Mutating a nanobody against a CBM-cenC domain protein

The target is a CBM-cenC domain-containing protein from Lentisphaera, and the sequence shown may be just one domain of it.

Target sequence: MRLLTLFMAVLFMANSSFAKELFKDPSFKKFKDYWWVKPHNEYESYKPVIKKGVFSVTTKHTSESHYYGLVGPVDLREGKKYLLTFEMNCDGQGMVNICARTTKKESGKKGRNKNKAKTKNKLVTLGLAHKEKDLQSGWKKYTCEFTATENPNSDQVPSIKILIGEFQGTVEIRNMSLKENSGGDAGGKKGKVTVTDI

Starting nanobody (VHH): QVQLVETGGGLVQPGGSLKLSCAASGSPLIKYVMGWYRQAPGKQRELVATMVNKFPLISEDSVKGRFTISRDNAKNTVYLQMNSLKPEDTAVYYCNARDLDNDDYDYWGQGTQVTVSS

The predicted pose of the binder on its target:
């Protein structure tokens, strides 16, 4: 029984090491080319910092979780399972929202959104929606297993989002990774998030 | 608020090439995820390609290897290079901009007609 368990663990780790990295810049080496920081014009408003592969920002709590965030646009395909991992250090208080989202054109009156210069969107969750409220200082590893539950390619670009608008203090993020996870646990409609000490 | 104007459509023979341009005004393109969509007669508008900052992110499967999205931030313009054109590529092509800071809305150009015909 122990030998079979060890053999299964080794096989799982080998499969994960062969899966393709889906983030183009997982180590923040060309951060401005591949990542989106909310607000996007960060040098002019609150100046998040990239240093030695670490994204760092100090924020004040707002009334809206989406006000500040790190956004990683990425091609998520409906029905596929994913493994998102990253490390985060939160020194402060509040809530961090870890999600996969896209937008779709809002269903309006039939035929009335056609040919408009500006169309309204509907926010759609793609099988990952986790609100982390038990935030203690120190580096933690976040392991997020989810299945993309909508077809994100029909209308809009999907993204992994780490939203910190309801957090006050300093947030540091490093070592982003996203891989297909065909043998993984999908979790429920909000995914499965495991937090471990480093 | 960004305004988008597409140019470069026209009539081309099968196997030919076109380069579409989308000039943006009122806001810098760097603020947006840029994309090209197309709508053939009697069909829904469909995604062709998207680009985040400096790299292509998503391309529709039927155009992979033939169409390339690119951008020139100094000219505030995004492009769609279309090679090896086929009759089924005939459509109105639309430029799209989405602001990931506020993704309640997408912005569209008026479209440019591409016709692939003998």
């Amino acid at each position: 029984m122990r030998l079979l368990t060890l053999f299964m663990a080794v096989l799982f780790m080998a499969n994960s090491s062969f899966a393709k990295e889906l983030f183009k810049d997982p180590s923040f080496k060309k951060f401005k080319d591949y990542w989106w920081v909310k607000p996007h014009n960060e040098y002019e408003s609150y100046k998040p910092v990239i240093k030695k592969g670490v994204f760092s920002v100090t924020t004040k709590h707002t009334s809206e979780s989406h006000y500040y965030g790190l956004v990683g646009p990425v091609d998520l395909r409906e029905g596929k399972k994913y493994l998102l991992t990253f490390e985060m250090n939160c020194d402060g208080q509040g809530m961090v929202n870890i999600c996969a989202r896209t937008t779709k054109k809002e269903s309006g009156k039939k035929g009335r959104n056609k040919n408009k210069a500006k169309t309204k969107n509907k926010l759609v969750t793609l099988g990952l929606a986790h609100k982390e409220k038990d935030l203690q200082s120190g580096w933690k590893k976040y392991t997020c297993e989810f299945t993309a539950t909508e077809n994100p390619n029909s209308d809009q670009v999907p993204s992994i989002k780490i939203l910190i608008g309801e957090f006050q203090g300093t947030v540091e993020i490093r070592n982003m990774s996203l891989k297909e996870n065909s043998g993984g646990d999908a979790g429920g409609k909000k995914g499965k998030v495991t937090v471990t000490d480093i | 608020q960004v305004q988008l104007v597409e140019t470069g459509g026209g009539l081309v023979q099968p196997g030919g090439s076109l380069k579409l341009s989308c000039a943006a005004s009122g806001s810098p393109l760097i603020k947006y995820v840029m994309g090209w969509y197309r709508q053939a007669p009697g069909k829904q508008r469909e995604l062709v390609a998207t680009m985040v900052n400096k790299f292509p992110l998503i391309s529709e499967d039927s155009v992979k290897g033939r169409f390339t999205i690119s951008r020139d931030n100094a000219k505030n313009t995004v492009y769609l290079q279309m090679n090896s054109l086929k009759p089924e590529d005939t459509a109105v092509y639309y430029c799209n901009a989405r602001d990931l800071d506020n993704d309640d809305y997408d912005y569209w150009g008026q479209g440019t007609q591409v016709t692939v015909s003998s």

The site includes target residues K32 to P39, P73 to R77, T103, K105, A117 to N121 and N153 to P158. Numbering is sequential along each chain and follows no antibody scheme. All structures and outcomes here come from computation, and none from experiment. Each candidate is made from, and compared with, the reference: the best design so far, initially the starting nanobody. Mutations always refer to the binder.

1. What happens with Y32F in CDR1 and I58E in CDR2? Result: the candidate scores far below the reference. Binder Y32 only grazes target W36, while I58 rests against target D75. Glutamate there could repel that aspartate, but the candidate has no reliable placement, and neither mutation is tested alone.

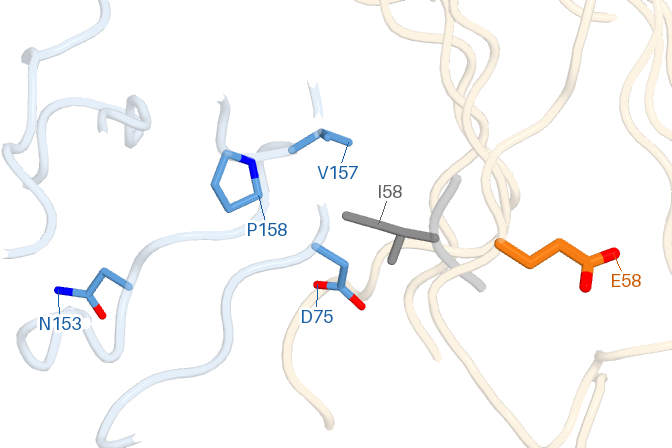
I58E near target D75 and V157, with the old side chain gray, the new one orange and target residues blue. Only one of the repeated predictions is pictured each time, with dashes for its possible hydrogen bonds; the text follows the consensus of the predictions, so the two can differ.

2. How does Y107Q in CDR3 fare? Result: it ranks lower. The tyrosine lies against target K118, and aromatic rings pair well with lysine's long side chain. Losing the ring may matter in this background, though the glutamine's contacts cannot be determined.

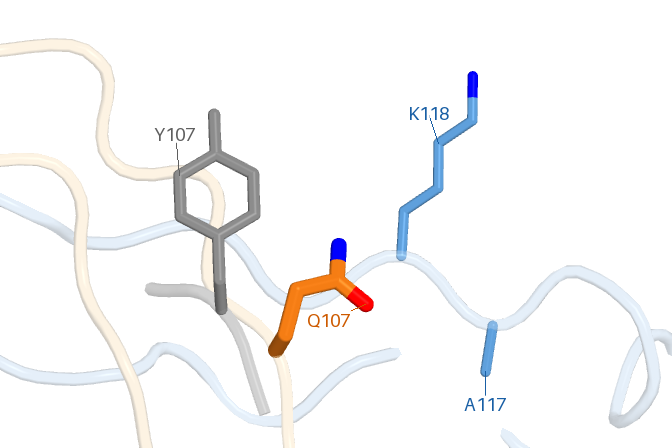
Y107Q with target A117 and K118.

3. What about Y105F with Y107K, both in CDR3? Result: this pair ranks much lower, and its binding mode is unresolved. Both tyrosines contact target K118, and Y105 also reaches target K120. Phenylalanine removes only a hydroxyl, whereas lysine adds positive charge to an already positive neighborhood. Repulsion is plausible, but the two effects cannot be separated.

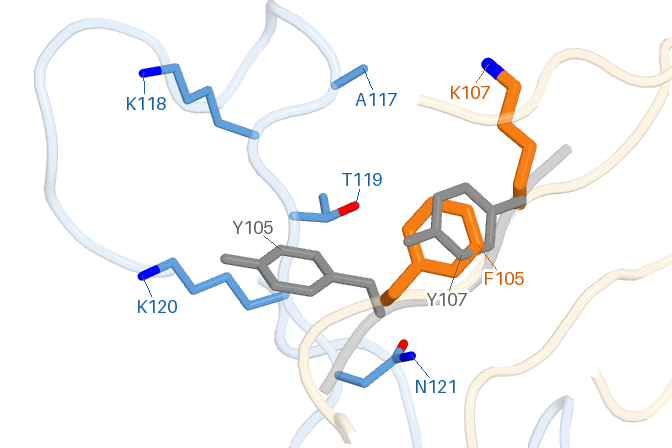
Y105F and Y107K beside target K118 to N121.

4. What does D106F do in CDR3? Result: the candidate falls far below the reference. The aspartate hydrogen-bonds to target N121 and Q156, and its backbone pairs with that of target T119. No dependable complex emerges with phenylalanine, whose bulky, uncharged ring probably suits this polar spot poorly.

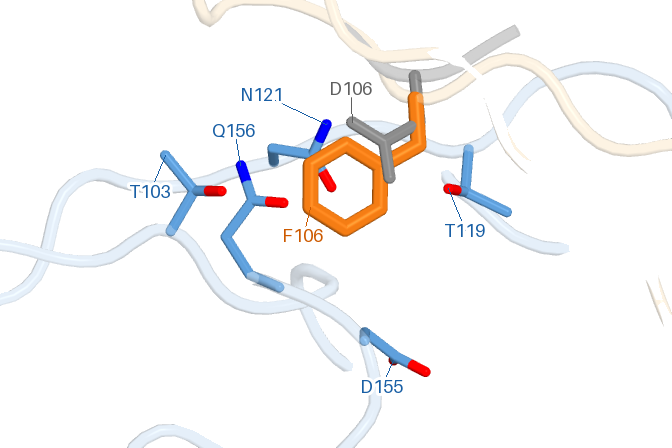
D106F among target T119, N121 and Q156.

5. How does F55W in CDR2 combine with Y107Q in CDR3? Result: the combination scores far below the reference. Binder F55 sits against target K24 and Y34, and Y107 against target K118. The larger tryptophan may add to the penalty already seen for Y107Q, but the docking is too uncertain to show a clash.

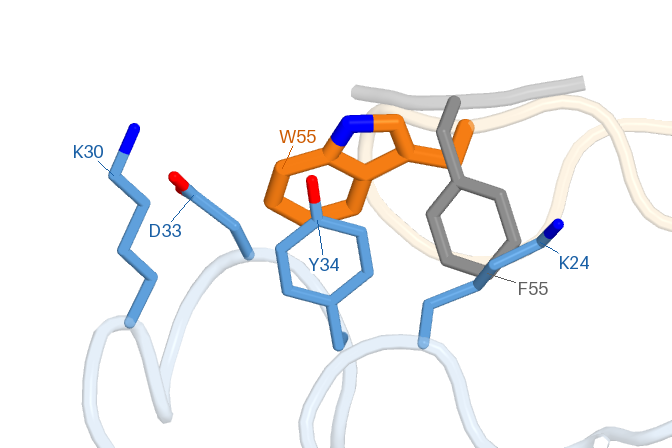
F55W, laid onto the earlier design's pose, with target K24, D33 and Y34.

6. What follows from L100E and Y105E in CDR3? Result: the rank is much lower, with no trustworthy arrangement of the chains. Binder L100 leans on target W36, and Y105 on target K118 and K120. Glutamate might attract lysines, but both mutations give up nonpolar surface, and either could be responsible.

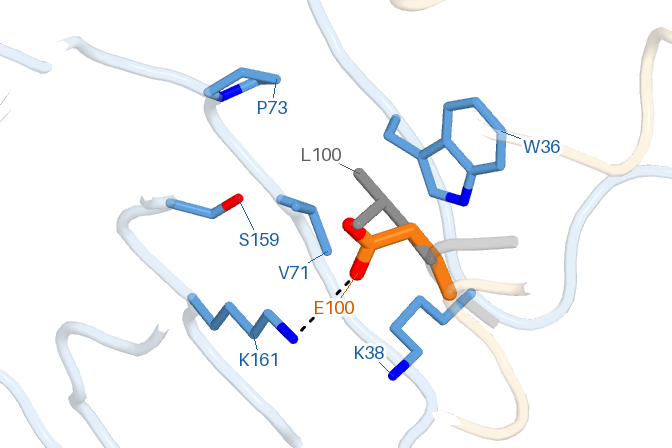
L100E near target W36, K38 and P73.

7. How do L57R in CDR2 and D106E in CDR3 compare? Result: the candidate ranks about level, and the reference stays. Position 57 trades nonpolar contacts with target P73, V74 and V157 for a salt bridge to target D75 and contact with P158, but approaches the like-charged target R77. Binder E106 forms a salt bridge to target K105, and its backbone pairing moves from target T119 to A117. The nanobody shifts, and binder Y37 and R98 lose hydrogen bonds to target D155 and T103, respectively. Gains and losses appear to cancel.

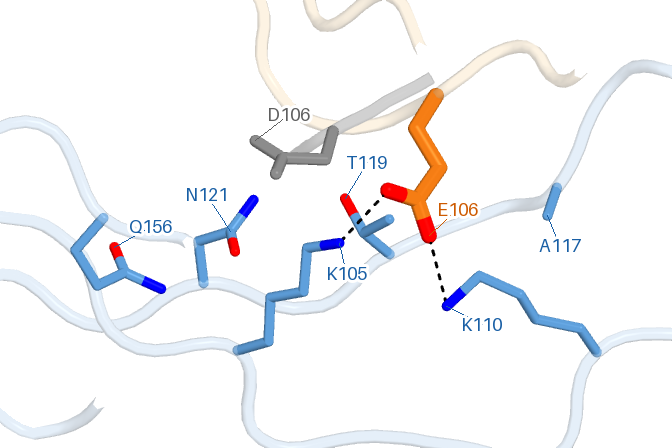
D106E with target K105, A117 and T119.

8. What is the effect of N53P in CDR2 with Y107I in CDR3? Result: the pair scores far below the reference. Binder N53 hydrogen-bonds to the backbone of target K32 and D33, and Y107 covers target K118. Proline may distort CDR2, while isoleucine removes the ring at 107. With the new contacts unknown, the cause stays open.

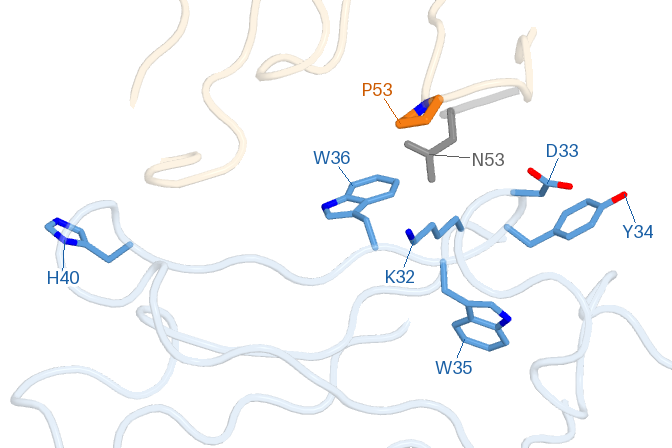
N53P beside target K32 to W36.

9. Where do K54S in CDR2 and D101Y in CDR3 land? Result: they rank lower. Binder K54 makes a salt bridge to target D33, and D101 hydrogen-bonds to target W36 and the backbone of H40. Removing either charged partner could explain the drop, though this complex cannot be modelled with confidence.

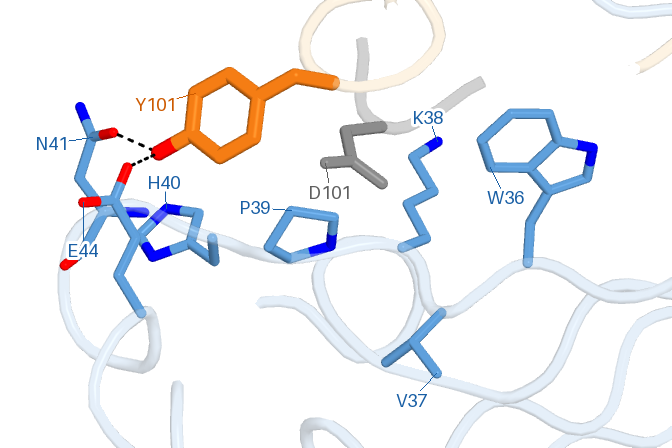
D101Y near target W36, P39 and H40.

10. What comes of K31N in CDR1 with D106Y in CDR3? Result: the candidate ranks far lower and has no well-defined position on the target. Binder K31 merely brushes target W36, whereas D106 bonds to target T119, N121 and Q156. The echo of D106F points toward the ring at 106, although K31N may contribute.

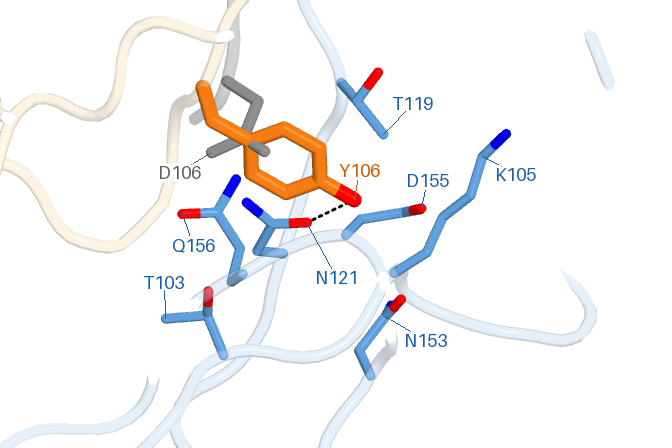
D106Y among target T119, N121 and Q156.

11. How do V33F in CDR1 and N53L in CDR2 perform? Result: the candidate scores above the reference and replaces it. Binder F33 keeps valine's contact with target V157 and adds target P73. Binder L53 gives up asparagine's hydrogen bonds but lies along target D33, Y34 and W35. Binder D106 also gains contact with target K105. Broader nonpolar packing may explain the gain, which belongs to the pair.

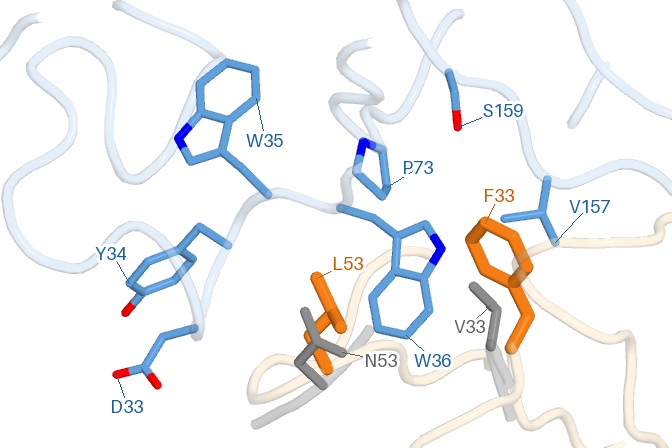
N53L and V33F with target D33 to W36, P73 and V157.

12. What does the charge reversal R98E do in CDR3? Result: it ranks higher and joins V33F and N53L in the reference. In the preceding model, arginine hydrogen-bonds to target T103 and the backbone of V157. Glutamate keeps a bond to target T103, adds one to Q156 and forms a salt bridge with K105. An acid appears to complement this lysine-rich face better.

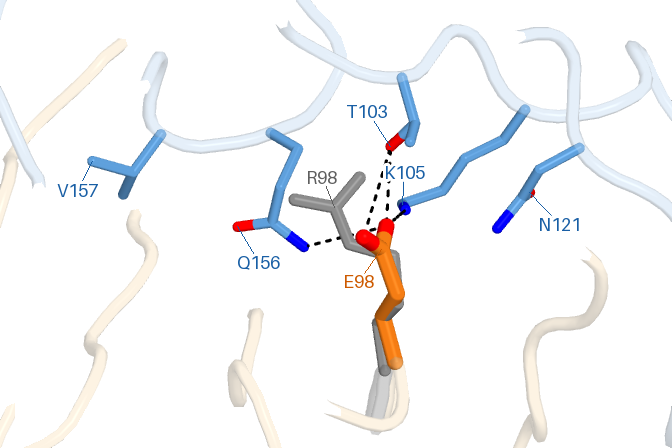
R98E with target T103, K105 and Q156.

13. What about L53Y with L57I, both in CDR2? Result: this candidate scores far below the reference. Binder L53 now spans target D33 to W36, but tyrosine retains only D33 and W36. Isoleucine at 57 keeps target D75 and loses V157. Binder F33, L47 and T50 also lose contacts, despite small gains elsewhere. The leucines' shape seems to matter, though their shares are unknown.

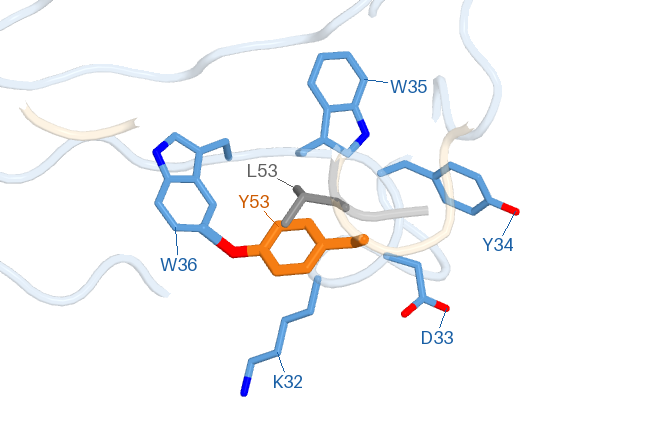
L53Y beside target D33 to W36.

14. How does F33Q in CDR1 fare? Result: it ranks lower. Phenylalanine touches target W36, Q156 and V157 in the current reference. Glutamine keeps the last two and hydrogen-bonds to target Q156, but loses W36. The new bond apparently does not make up for a polar group replacing a hydrophobic one.

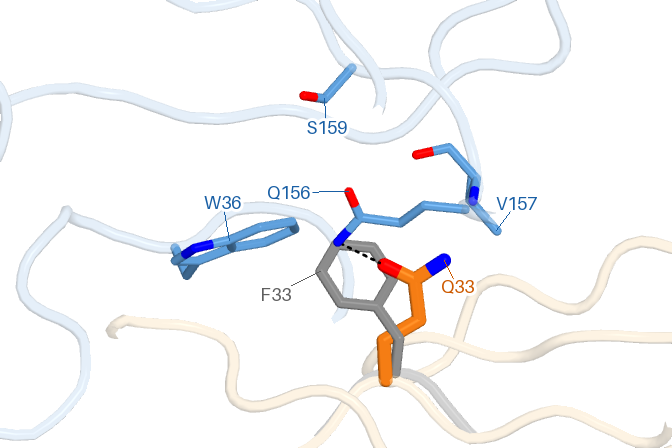
F33Q with target W36, Q156 and V157.

15. What happens with F33I in CDR1 and Y107Q in CDR3? Result: the pair scores above the reference, and both are carried forward. Binder I33 contacts target Q156 and V157 but not W36, so hydrophobic character may count for more at 33 than reaching that tryptophan. Binder Q107 still rests on target K118. Binder E98 takes over from D106 in bonding to target N121, D106 gains a bond to the target T119 backbone, and T50 loses one to target Q156. Y107Q alone ranks lower in the starting nanobody, so either its effect depends on context or F33I outweighs it.

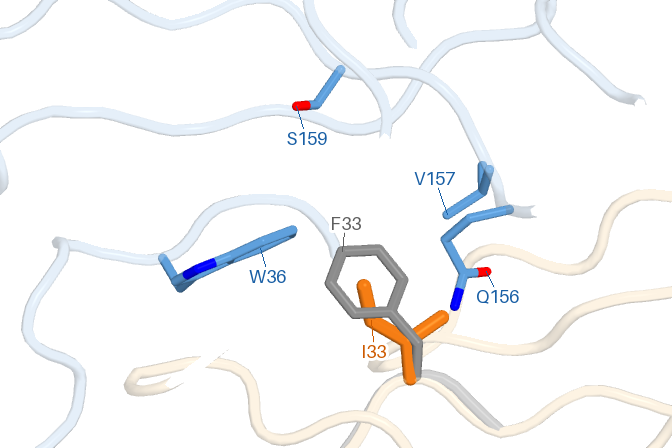
F33I with target W36, Q156 and V157.

16. What does L53P do in CDR2? Result: it ranks much lower, and no credible complex is obtained. Leucine lies along target D33 to W36. Proline has less reach, lacks a backbone NH and constrains the loop, so it probably disrupts that fit.

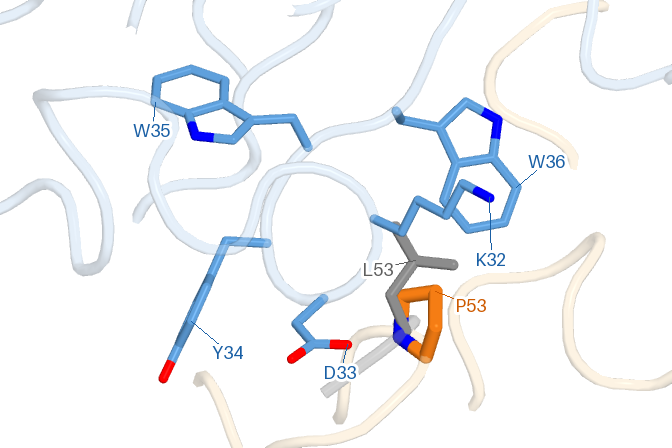
L53P beside target D33 to W36.

The best design overall is candidate 15, carrying V33I, N53L, R98E and Y107Q relative to the start. It ranks far higher than the starting nanobody, and its interface is predicted with confidence.

Final sequence: QVQLVETGGGLVQPGGSLKLSCAASGSPLIKYIMGWYRQAPGKQRELVATMVLKFPLISEDSVKGRFTISRDNAKNTVYLQMNSLKPEDTAVYYCNAEDLDNDDYDQWGQGTQVTVSS

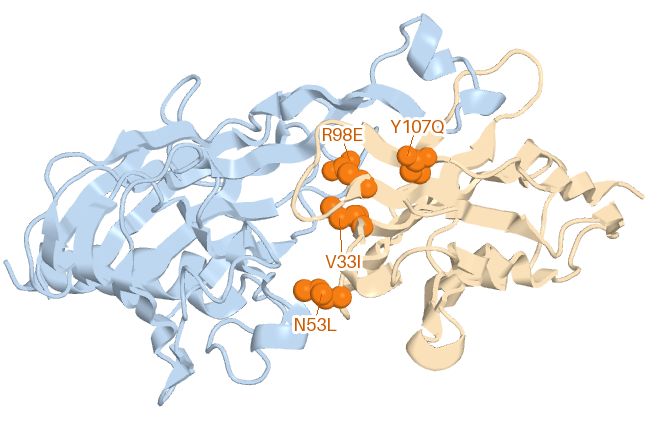
The whole final complex, with the target pale blue, the binder pale orange and side chains that differ from the start as orange spheres.

The predictions favor nonpolar packing on one part of this site and acidic partners on another. On the nonpolar side, they favor a hydrophobic residue such as isoleucine at binder position 33, against target V157, and leucine at 53, along target D33 to W36. Binder F55, L57 and L100 complete this surface, while K54 pairs with target D33, although none of these four is tested alone.

On the charged side, the models favor glutamate at binder position 98 and an acid at 106, both reaching target K105. Binder D104, D106 and framework W108 pair backbone to backbone with target N121, T119 and A117, respectively, and Y105 lies against target K118 and K120. The predictions argue most directly against proline at 53, glutamine at 33 and aromatic rings at 106. Substitutions at 107 call for caution, since only glutamine, in one combination, appears in a higher-ranking design.